Researcher: The target is the ribonuclease VapC from Hyphomicrobiales. What is the site like?

Modeller: It is a patch of helices and loops, rich in leucine and phenylalanine, with polar and charged residues alongside. All structures and binding effects here are computed predictions, not measurements.

Researcher: The target sequence is MIGVDTNVLVRFLVEDDPKQNALARDFFSERSAEDPAFVSAIVLAETVWVLRRNLKLPLATVCDLIQNLVAADRLVVEFTEELDALLSQNTPQSDIADYLIAWSAKRAGCKAAVTFDRTSAEAIPGMELLA

The starting minibinder, 64 residues long, is MSEPEILLRFAELVLNPKSIEGYEKLIRMLKKIAEEHPEYREKAEELEKMAKEALEKFKKRIAQ

Predicted complex (target, then binder):
Amino acid sequence: MIGVDTNVLVRFLVEDDPKQNALARDFFSERSAEDPAFVSAIVLAETVWVLRRNLKLPLATVCDLIQNLVAADRLVVEFTEELDALLSQNTPQSDIADYLIAWSAKRAGCKAAVTFDRTSAEAIPGMELLA
Amino acid sequence: MSEPEILLRFAELVLNPKSIEGYEKLIRMLKKIAEEHPEYREKAEELEKMAKEALEKFKKRIAQ
């Protein structure tokens, strides 16, 4: 299993460097269920930011894309079970990155994660408003 | 790059889902691209055919 950074994934999706795109394409073509690529929570959060902010994709589209990433046999995505549970329901009311922050804090044994974002504090179990 | 180009590149990455529901979502996305973006129809239909063939093999495998 081989981890990828955000640029390897973004170069595959966005062909703005033909040499690096070809290298990324070859890398992913060699991945399989037996030798998958690992997508960490950090890479996922950065990829979501690129899709939402730089490429202006609707949140519902990005959620569908994440569900497909989690479902792919050649990929192992950090927090797969939590993402499946979240995205099988309605479109989440808060940013995916904020859920990843809360899940990371819980895994580390934190009793809470604090935020200035009222929406995230209200929507995300384990997040609290810092006020 | 345009949204359909990004979506087609994404489909290539996720072409072999782990579940029947995953295949159905992928196929539905590819059909929508082919319908809404004629300039990508040939590629979208190629990936759709590959996904449908893979789905049939997957169904056979999980039935064992």

Modeller: Its first helix and the following loop supply most of the contacts. Each mutant is compared with the parent sequence, meaning the best design so far, and only improvements are carried forward.

Researcher: In that helix, Arg9 touches target Leu13, forms a salt bridge with Glu15 and a hydrogen bond with Asn21, and lies near the target's positive Arg25. What does glutamate in place of Arg9 do?

Modeller: Predicted binding is essentially unchanged, so arginine stays. Glu9 gives up those contacts for a salt bridge with target Arg25, and the helix gains packing on target Leu57 and Thr61. The gains and losses probably cancel.

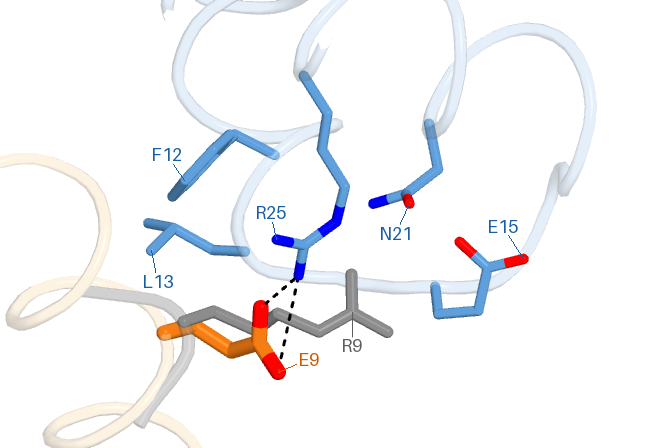
Glutamate (orange) in place of Arg9 (gray), with target residues including Glu15, Asn21 and Arg25 in blue. Only one of the repeated predictions is pictured each time, with dashes for its possible hydrogen bonds; the text follows the consensus of the predictions, so the two can differ.

Researcher: And arginine in place of Lys25, which grazes target Gln67 and Asn68 from the binder's second helix?

Modeller: Predicted binding is stronger, and this becomes the parent sequence. Arginine packs against both residues, perhaps because its longer side chain and flat end reach them more easily.

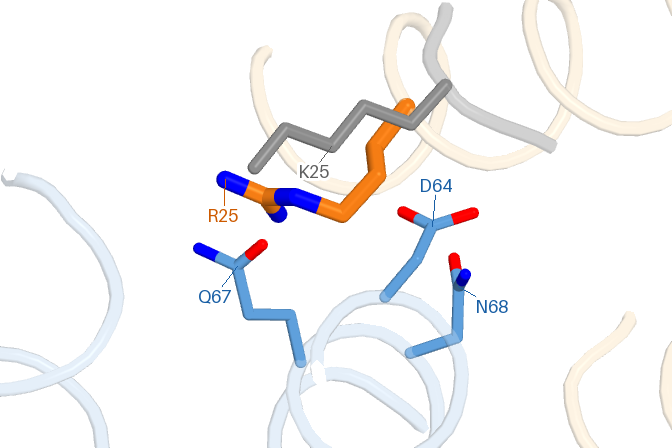
Arginine in place of Lys25, beside target Asp64, Gln67 and Asn68.

Researcher: The binder's loop residue Lys18 hydrogen-bonds to the backbone of target Val70, Ala71, Ala72 and Leu75, and rests against Ala71 through Asp73. What about threonine in its place?

Modeller: Predicted binding is weaker. Threonine bonds to target Ala71 and touches Asp73, but seems too short to reach the other backbone groups.

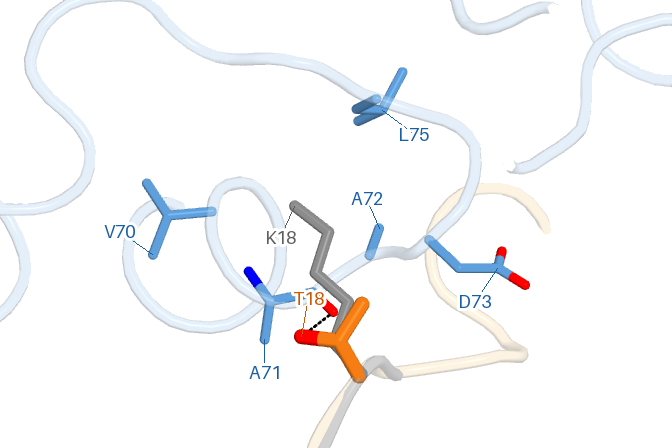
Threonine in place of Lys18, with target Val70 through Asp73 and Leu75.

Researcher: How does tyrosine fare in place of Ile6, a first-helix residue lying against target Leu55?

Modeller: It is predicted to impair binding. Tyrosine still meets target Leu55, but binder Leu13 loses target Leu75, suggesting that the ring shifts the helix.

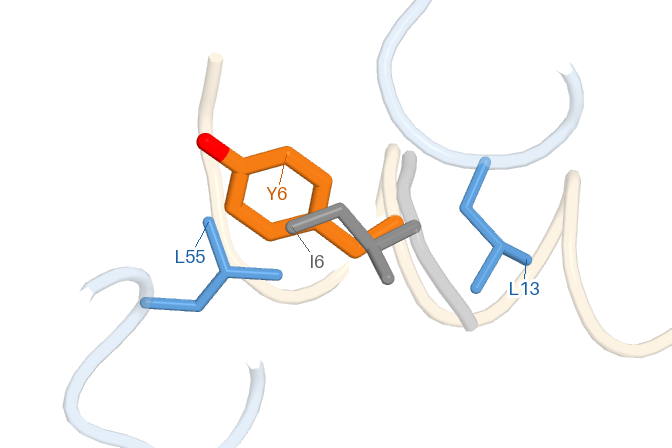
Tyrosine in place of Ile6, near target Leu13 and Leu55.

Researcher: In the binder's loop, Asn16 makes a backbone-to-backbone hydrogen bond with target Asp73. What happens with histidine in its place?

Modeller: Predicted affinity is higher, and His16 joins the parent sequence. The same backbone bond persists, so the contacts do not explain the gain.

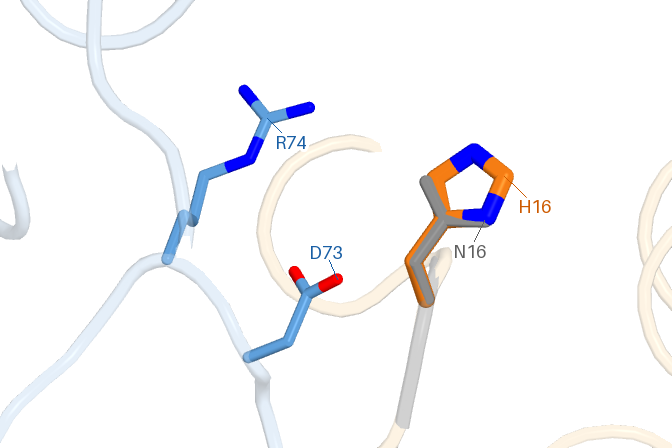
Histidine in place of Asn16, beside target Asp73 and Arg74.

Researcher: What of isoleucine in place of Met29, in the second helix, which only brushes target Leu65 and Asn68?

Modeller: Predicted binding is reduced. Only the faint contact with target Asn68 remains. The shorter, branched side chain may fit less well, though such marginal contacts are thin evidence.

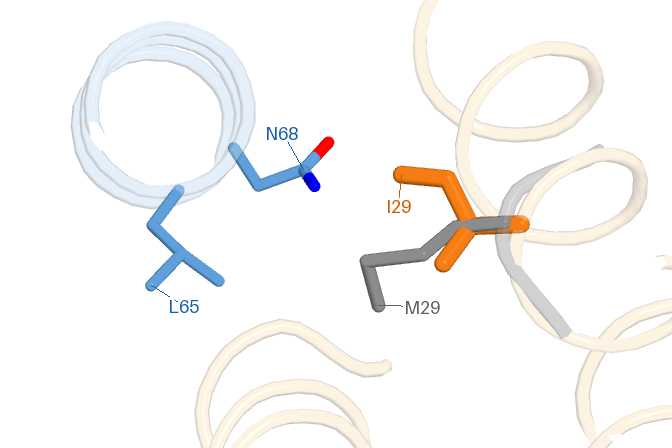
Isoleucine in place of Met29, near target Leu65 and Asn68.

Researcher: Binder Val14, in the first helix, sits against target Asn68, Leu69 and Ala72. Suppose methionine takes its place.

Modeller: That mutant has lower predicted affinity. It loses target Ala72, although other binder residues gain contacts with target Thr61 and Asn68. A long, flexible side chain probably suits this spot less than compact valine.

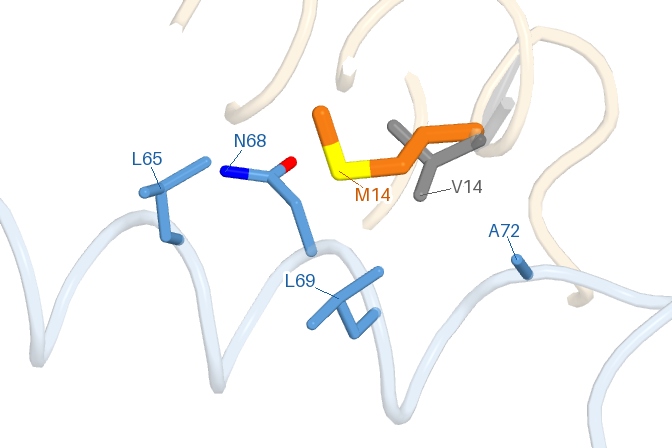
Methionine in place of binder Val14, with target Asn68, Leu69 and Ala72.

Researcher: Returning to the contact with target Leu55, what about tryptophan in place of Ile6?

Modeller: Predicted binding is weaker. Tryptophan reaches target Leu13, Leu51, Leu55, Leu57 and Leu65, while binder Arg9 loses its packing on target Leu13. The large ring may disturb its neighbours, so more contacts need not mean a better fit.

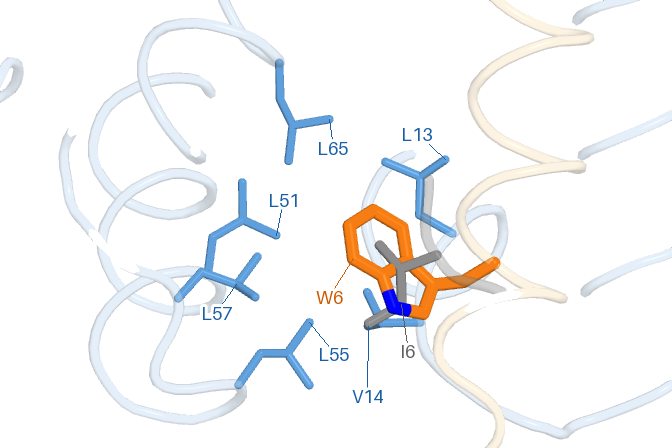
Tryptophan in place of Ile6, among target Leu13, Leu51, Leu55, Leu57 and Leu65.

Researcher: The binder's own Leu13, in the first helix, nestles against target Phe12, Phe28 and Leu75. How does phenylalanine do in its place?

Modeller: Predicted binding is greatly reduced. The ring keeps those partners and adds target Leu9 and Leu69. A plausible reading is that leucine already fills this hydrophobic pocket and phenylalanine crowds it.

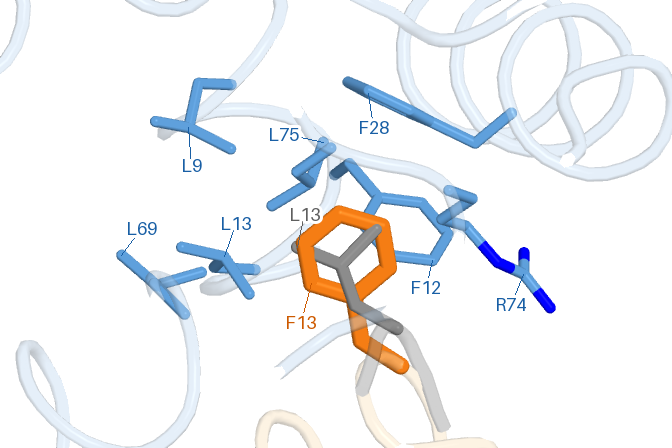
Phenylalanine in place of binder Leu13, among target Leu9, Phe12, Phe28, Leu69 and Leu75.

Researcher: And asparagine in place of binder Val14, the residue against target Asn68, Leu69 and Ala72?

Modeller: Predicted affinity is much lower. Asparagine hydrogen-bonds to the backbone of target Asn68 but loses Leu69. That bond probably fails to repay the cost of burying a polar amide.

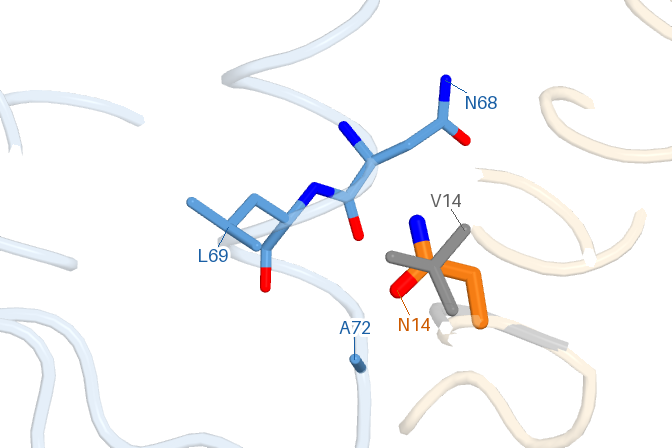
Asparagine in place of binder Val14, with target Asn68, Leu69 and Ala72.

Researcher: Pro17, in the binder's loop, rests on target Ala71. What does isoleucine do in its place?

Modeller: The mutation is predicted to impair binding. Isoleucine still touches target Ala71, but several other contacts shift, and binder Lys18 loses its bond to target Val70. Proline's rigidity may hold the loop in shape.

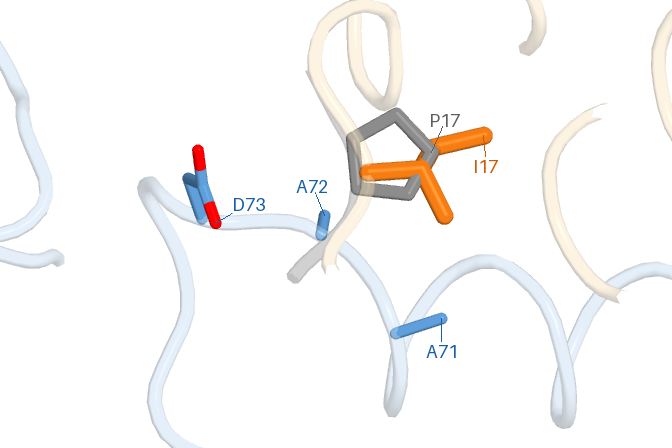
Isoleucine in place of Pro17, beside target Ala71, Ala72 and Asp73.

Researcher: What about lysine in place of Arg9, whose partners are target Leu13, Glu15 and Asn21?

Modeller: Predicted binding is about the same, and the parent sequence keeps arginine. Lysine loses the bond to target Asn21 but retains Leu13 packing and the Glu15 salt bridge, which apparently suffice.

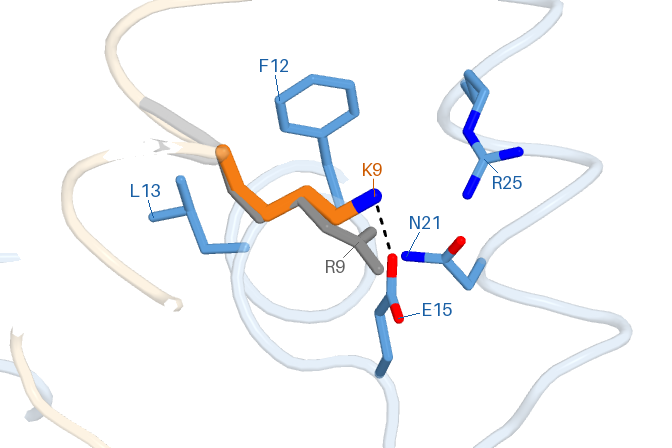
Lysine in place of Arg9, with target Leu13, Glu15, Asn21 and Arg25.

Researcher: Phe10, in the first helix, now contacts target Leu13, Leu65, Asn68 and Leu69. What happens with leucine in its place?

Modeller: Predicted binding is much stronger, and Leu10 enters the parent sequence. It keeps the same partners while its neighbours rearrange. Binder Glu3 gains packing and a hydrogen bond with target Thr61, Ile6 trades target Leu55 for Val14, and Leu7 leaves target Leu65. The smaller side chain may let the helix settle better.

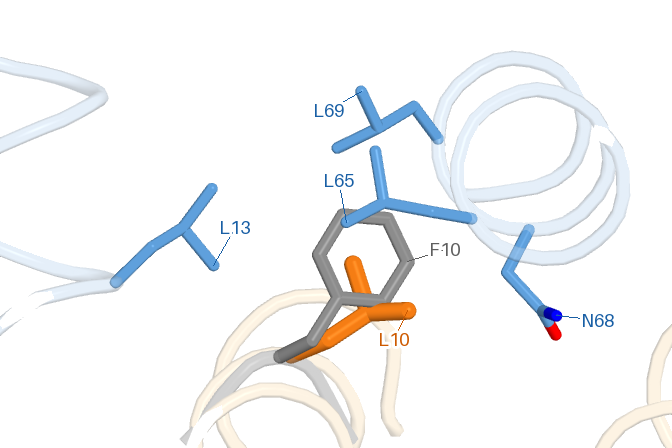
Leucine in place of Phe10, among target Leu13, Leu65, Asn68 and Leu69.

Researcher: In this parent sequence, Arg9 touches target Phe12 and Leu13 and bonds to Asn21, still near target Arg25. How does leucine fare in its place?

Modeller: Predicted binding is far weaker. Leucine touches target Leu13 and Glu15 but cannot bond to Asn21, and binder Leu10 loses target Leu13. Since glutamate and lysine are tolerated in earlier parent sequences, this position seems to need a polar tip more than a particular charge.

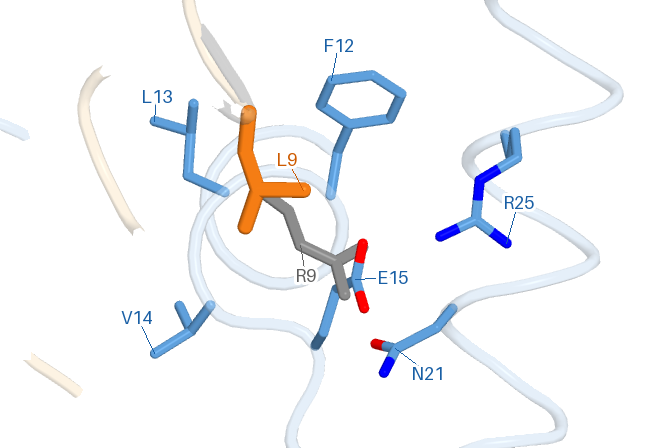
Leucine in place of Arg9, with target Phe12, Leu13, Glu15 and Asn21.

Researcher: And arginine in place of Pro17, over target Ala71?

Modeller: Predicted affinity is lower. Arginine leaves target Ala71 to pack and hydrogen-bond with Asn68. Those bonds presumably do not make up for proline's fit and stiffness.

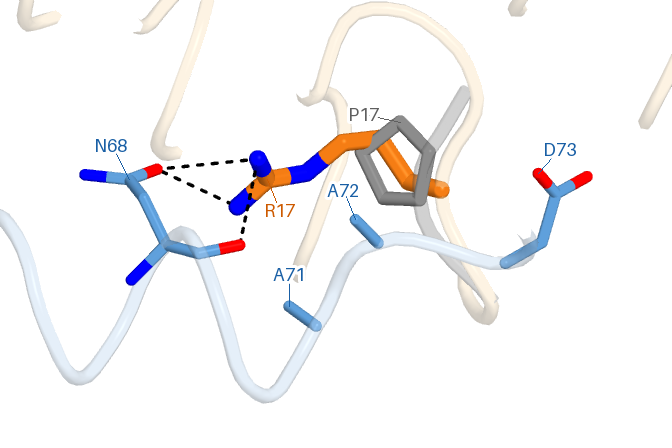
Arginine in place of Pro17, near target Asn68 and Ala71.

Researcher: What about tryptophan in place of Pro17, at the same contact with target Ala71?

Modeller: Predicted binding is sharply reduced. The tryptophan cannot be placed reliably, so its contacts offer no explanation, though the result fits a preference for proline.

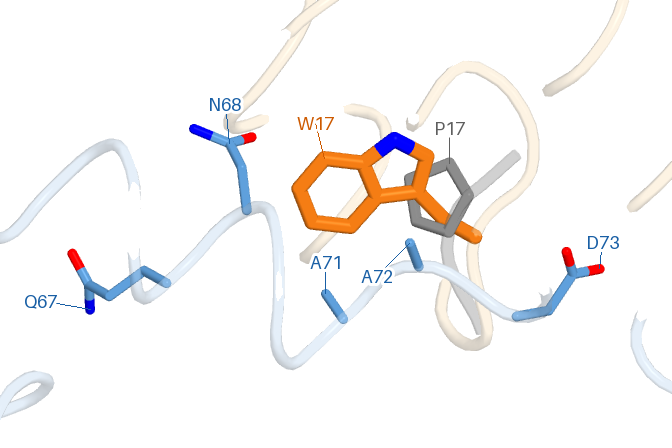
Tryptophan in place of Pro17, with target Gln67, Asn68 and Ala71.

Researcher: Leu7, in the first helix, now leans on target Thr61. Suppose phenylalanine takes its place.

Modeller: That is predicted to impair binding. The ring adds target Asp64 and Leu65, but binder Glu3 loses its bond to target Thr61, and Ile6 loses target Leu57. The extra bulk may displace the start of the helix.

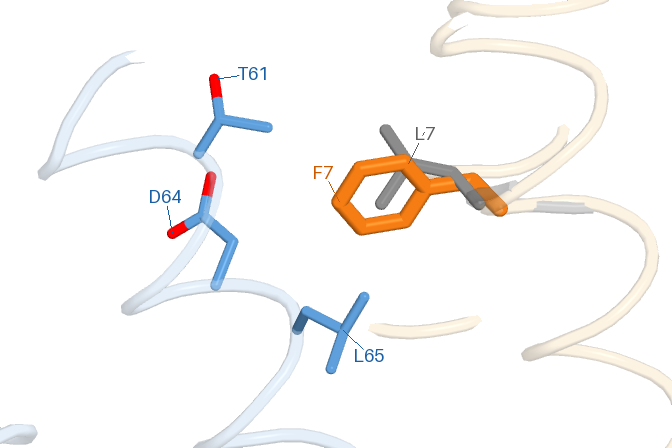
Phenylalanine in place of Leu7, beside target Thr61, Asp64 and Leu65.

Researcher: How about phenylalanine in place of Glu3, which touches target Leu57 and hydrogen-bonds to Thr61?

Modeller: Predicted binding is weaker. Phenylalanine touches both but cannot make the hydrogen bond, a likely cause. Binder Ile6 also loses target Leu57, and Leu10 loses target Asn68.

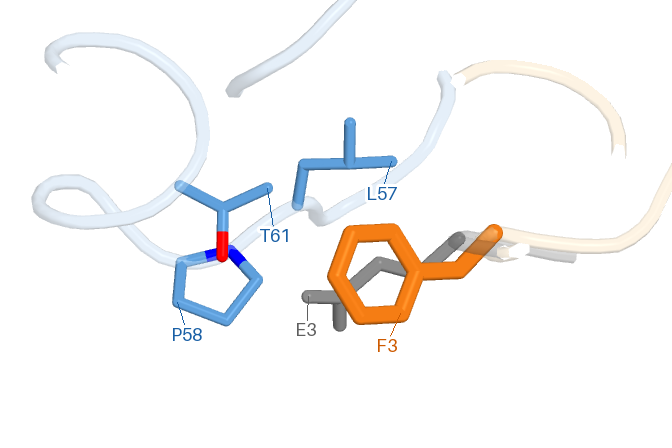
Phenylalanine in place of Glu3, near target Leu57, Pro58 and Thr61.

Researcher: Leu26, in the second helix, scarcely reaches target Asn68. What does methionine do in its place?

Modeller: Predicted affinity is far lower. Methionine makes the same faint contact, and binder Ile6 loses target Leu57. That hardly explains so large an effect, though packing within the binder might be involved.

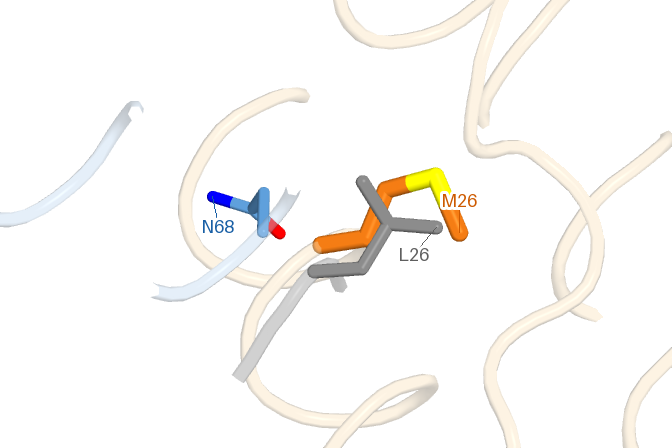
Methionine in place of Leu26, beside target Asn68.

Researcher: Which design is best overall?

Modeller: The one with leucine in place of Phe10, histidine in place of Asn16 and arginine in place of Lys25. Its predicted binding is much stronger than the starting design's, and its interface is modelled with confidence.

Its sequence is MSEPEILLRLAELVLHPKSIEGYERLIRMLKKIAEEHPEYREKAEELEKMAKEALEKFKKRIAQ

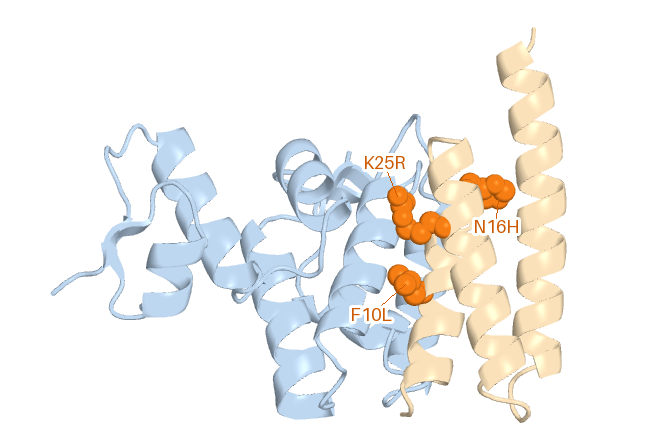
The final complex, with the target pale blue, the binder pale orange and the side chains that differ from the start as orange spheres.

Researcher: So what does this target want from a binder?

Modeller: The predictions favor a helix with modestly sized aliphatic side chains along the hydrophobic patch. Binder Leu10 meets target Leu13, Leu65 and Leu69, binder Leu13 fits against target Phe12, Phe28 and Leu75, and binder Val14 covers target Leu69 and Ala72. The binder's Ile6 and Leu7 extend that face.

Around it, they favor polar side chains with enough reach: Glu3 for target Thr61, a long polar residue at position 9, and binder Arg25 for target Gln67. Binder Glu12 pairs with target Arg25, though no mutant tests it. In the binder's loop, they favor His16, a rigid Pro17, and Lys18 bonding to the target's backbone.

They disfavor aromatic rings at binder positions 3, 6, 7, 10 and 13, even where contacts multiply, as well as leucine at 9, methionine or asparagine at 14, and threonine at 18. They also favor keeping the binder's Leu26 and Met29, little as either touches the target.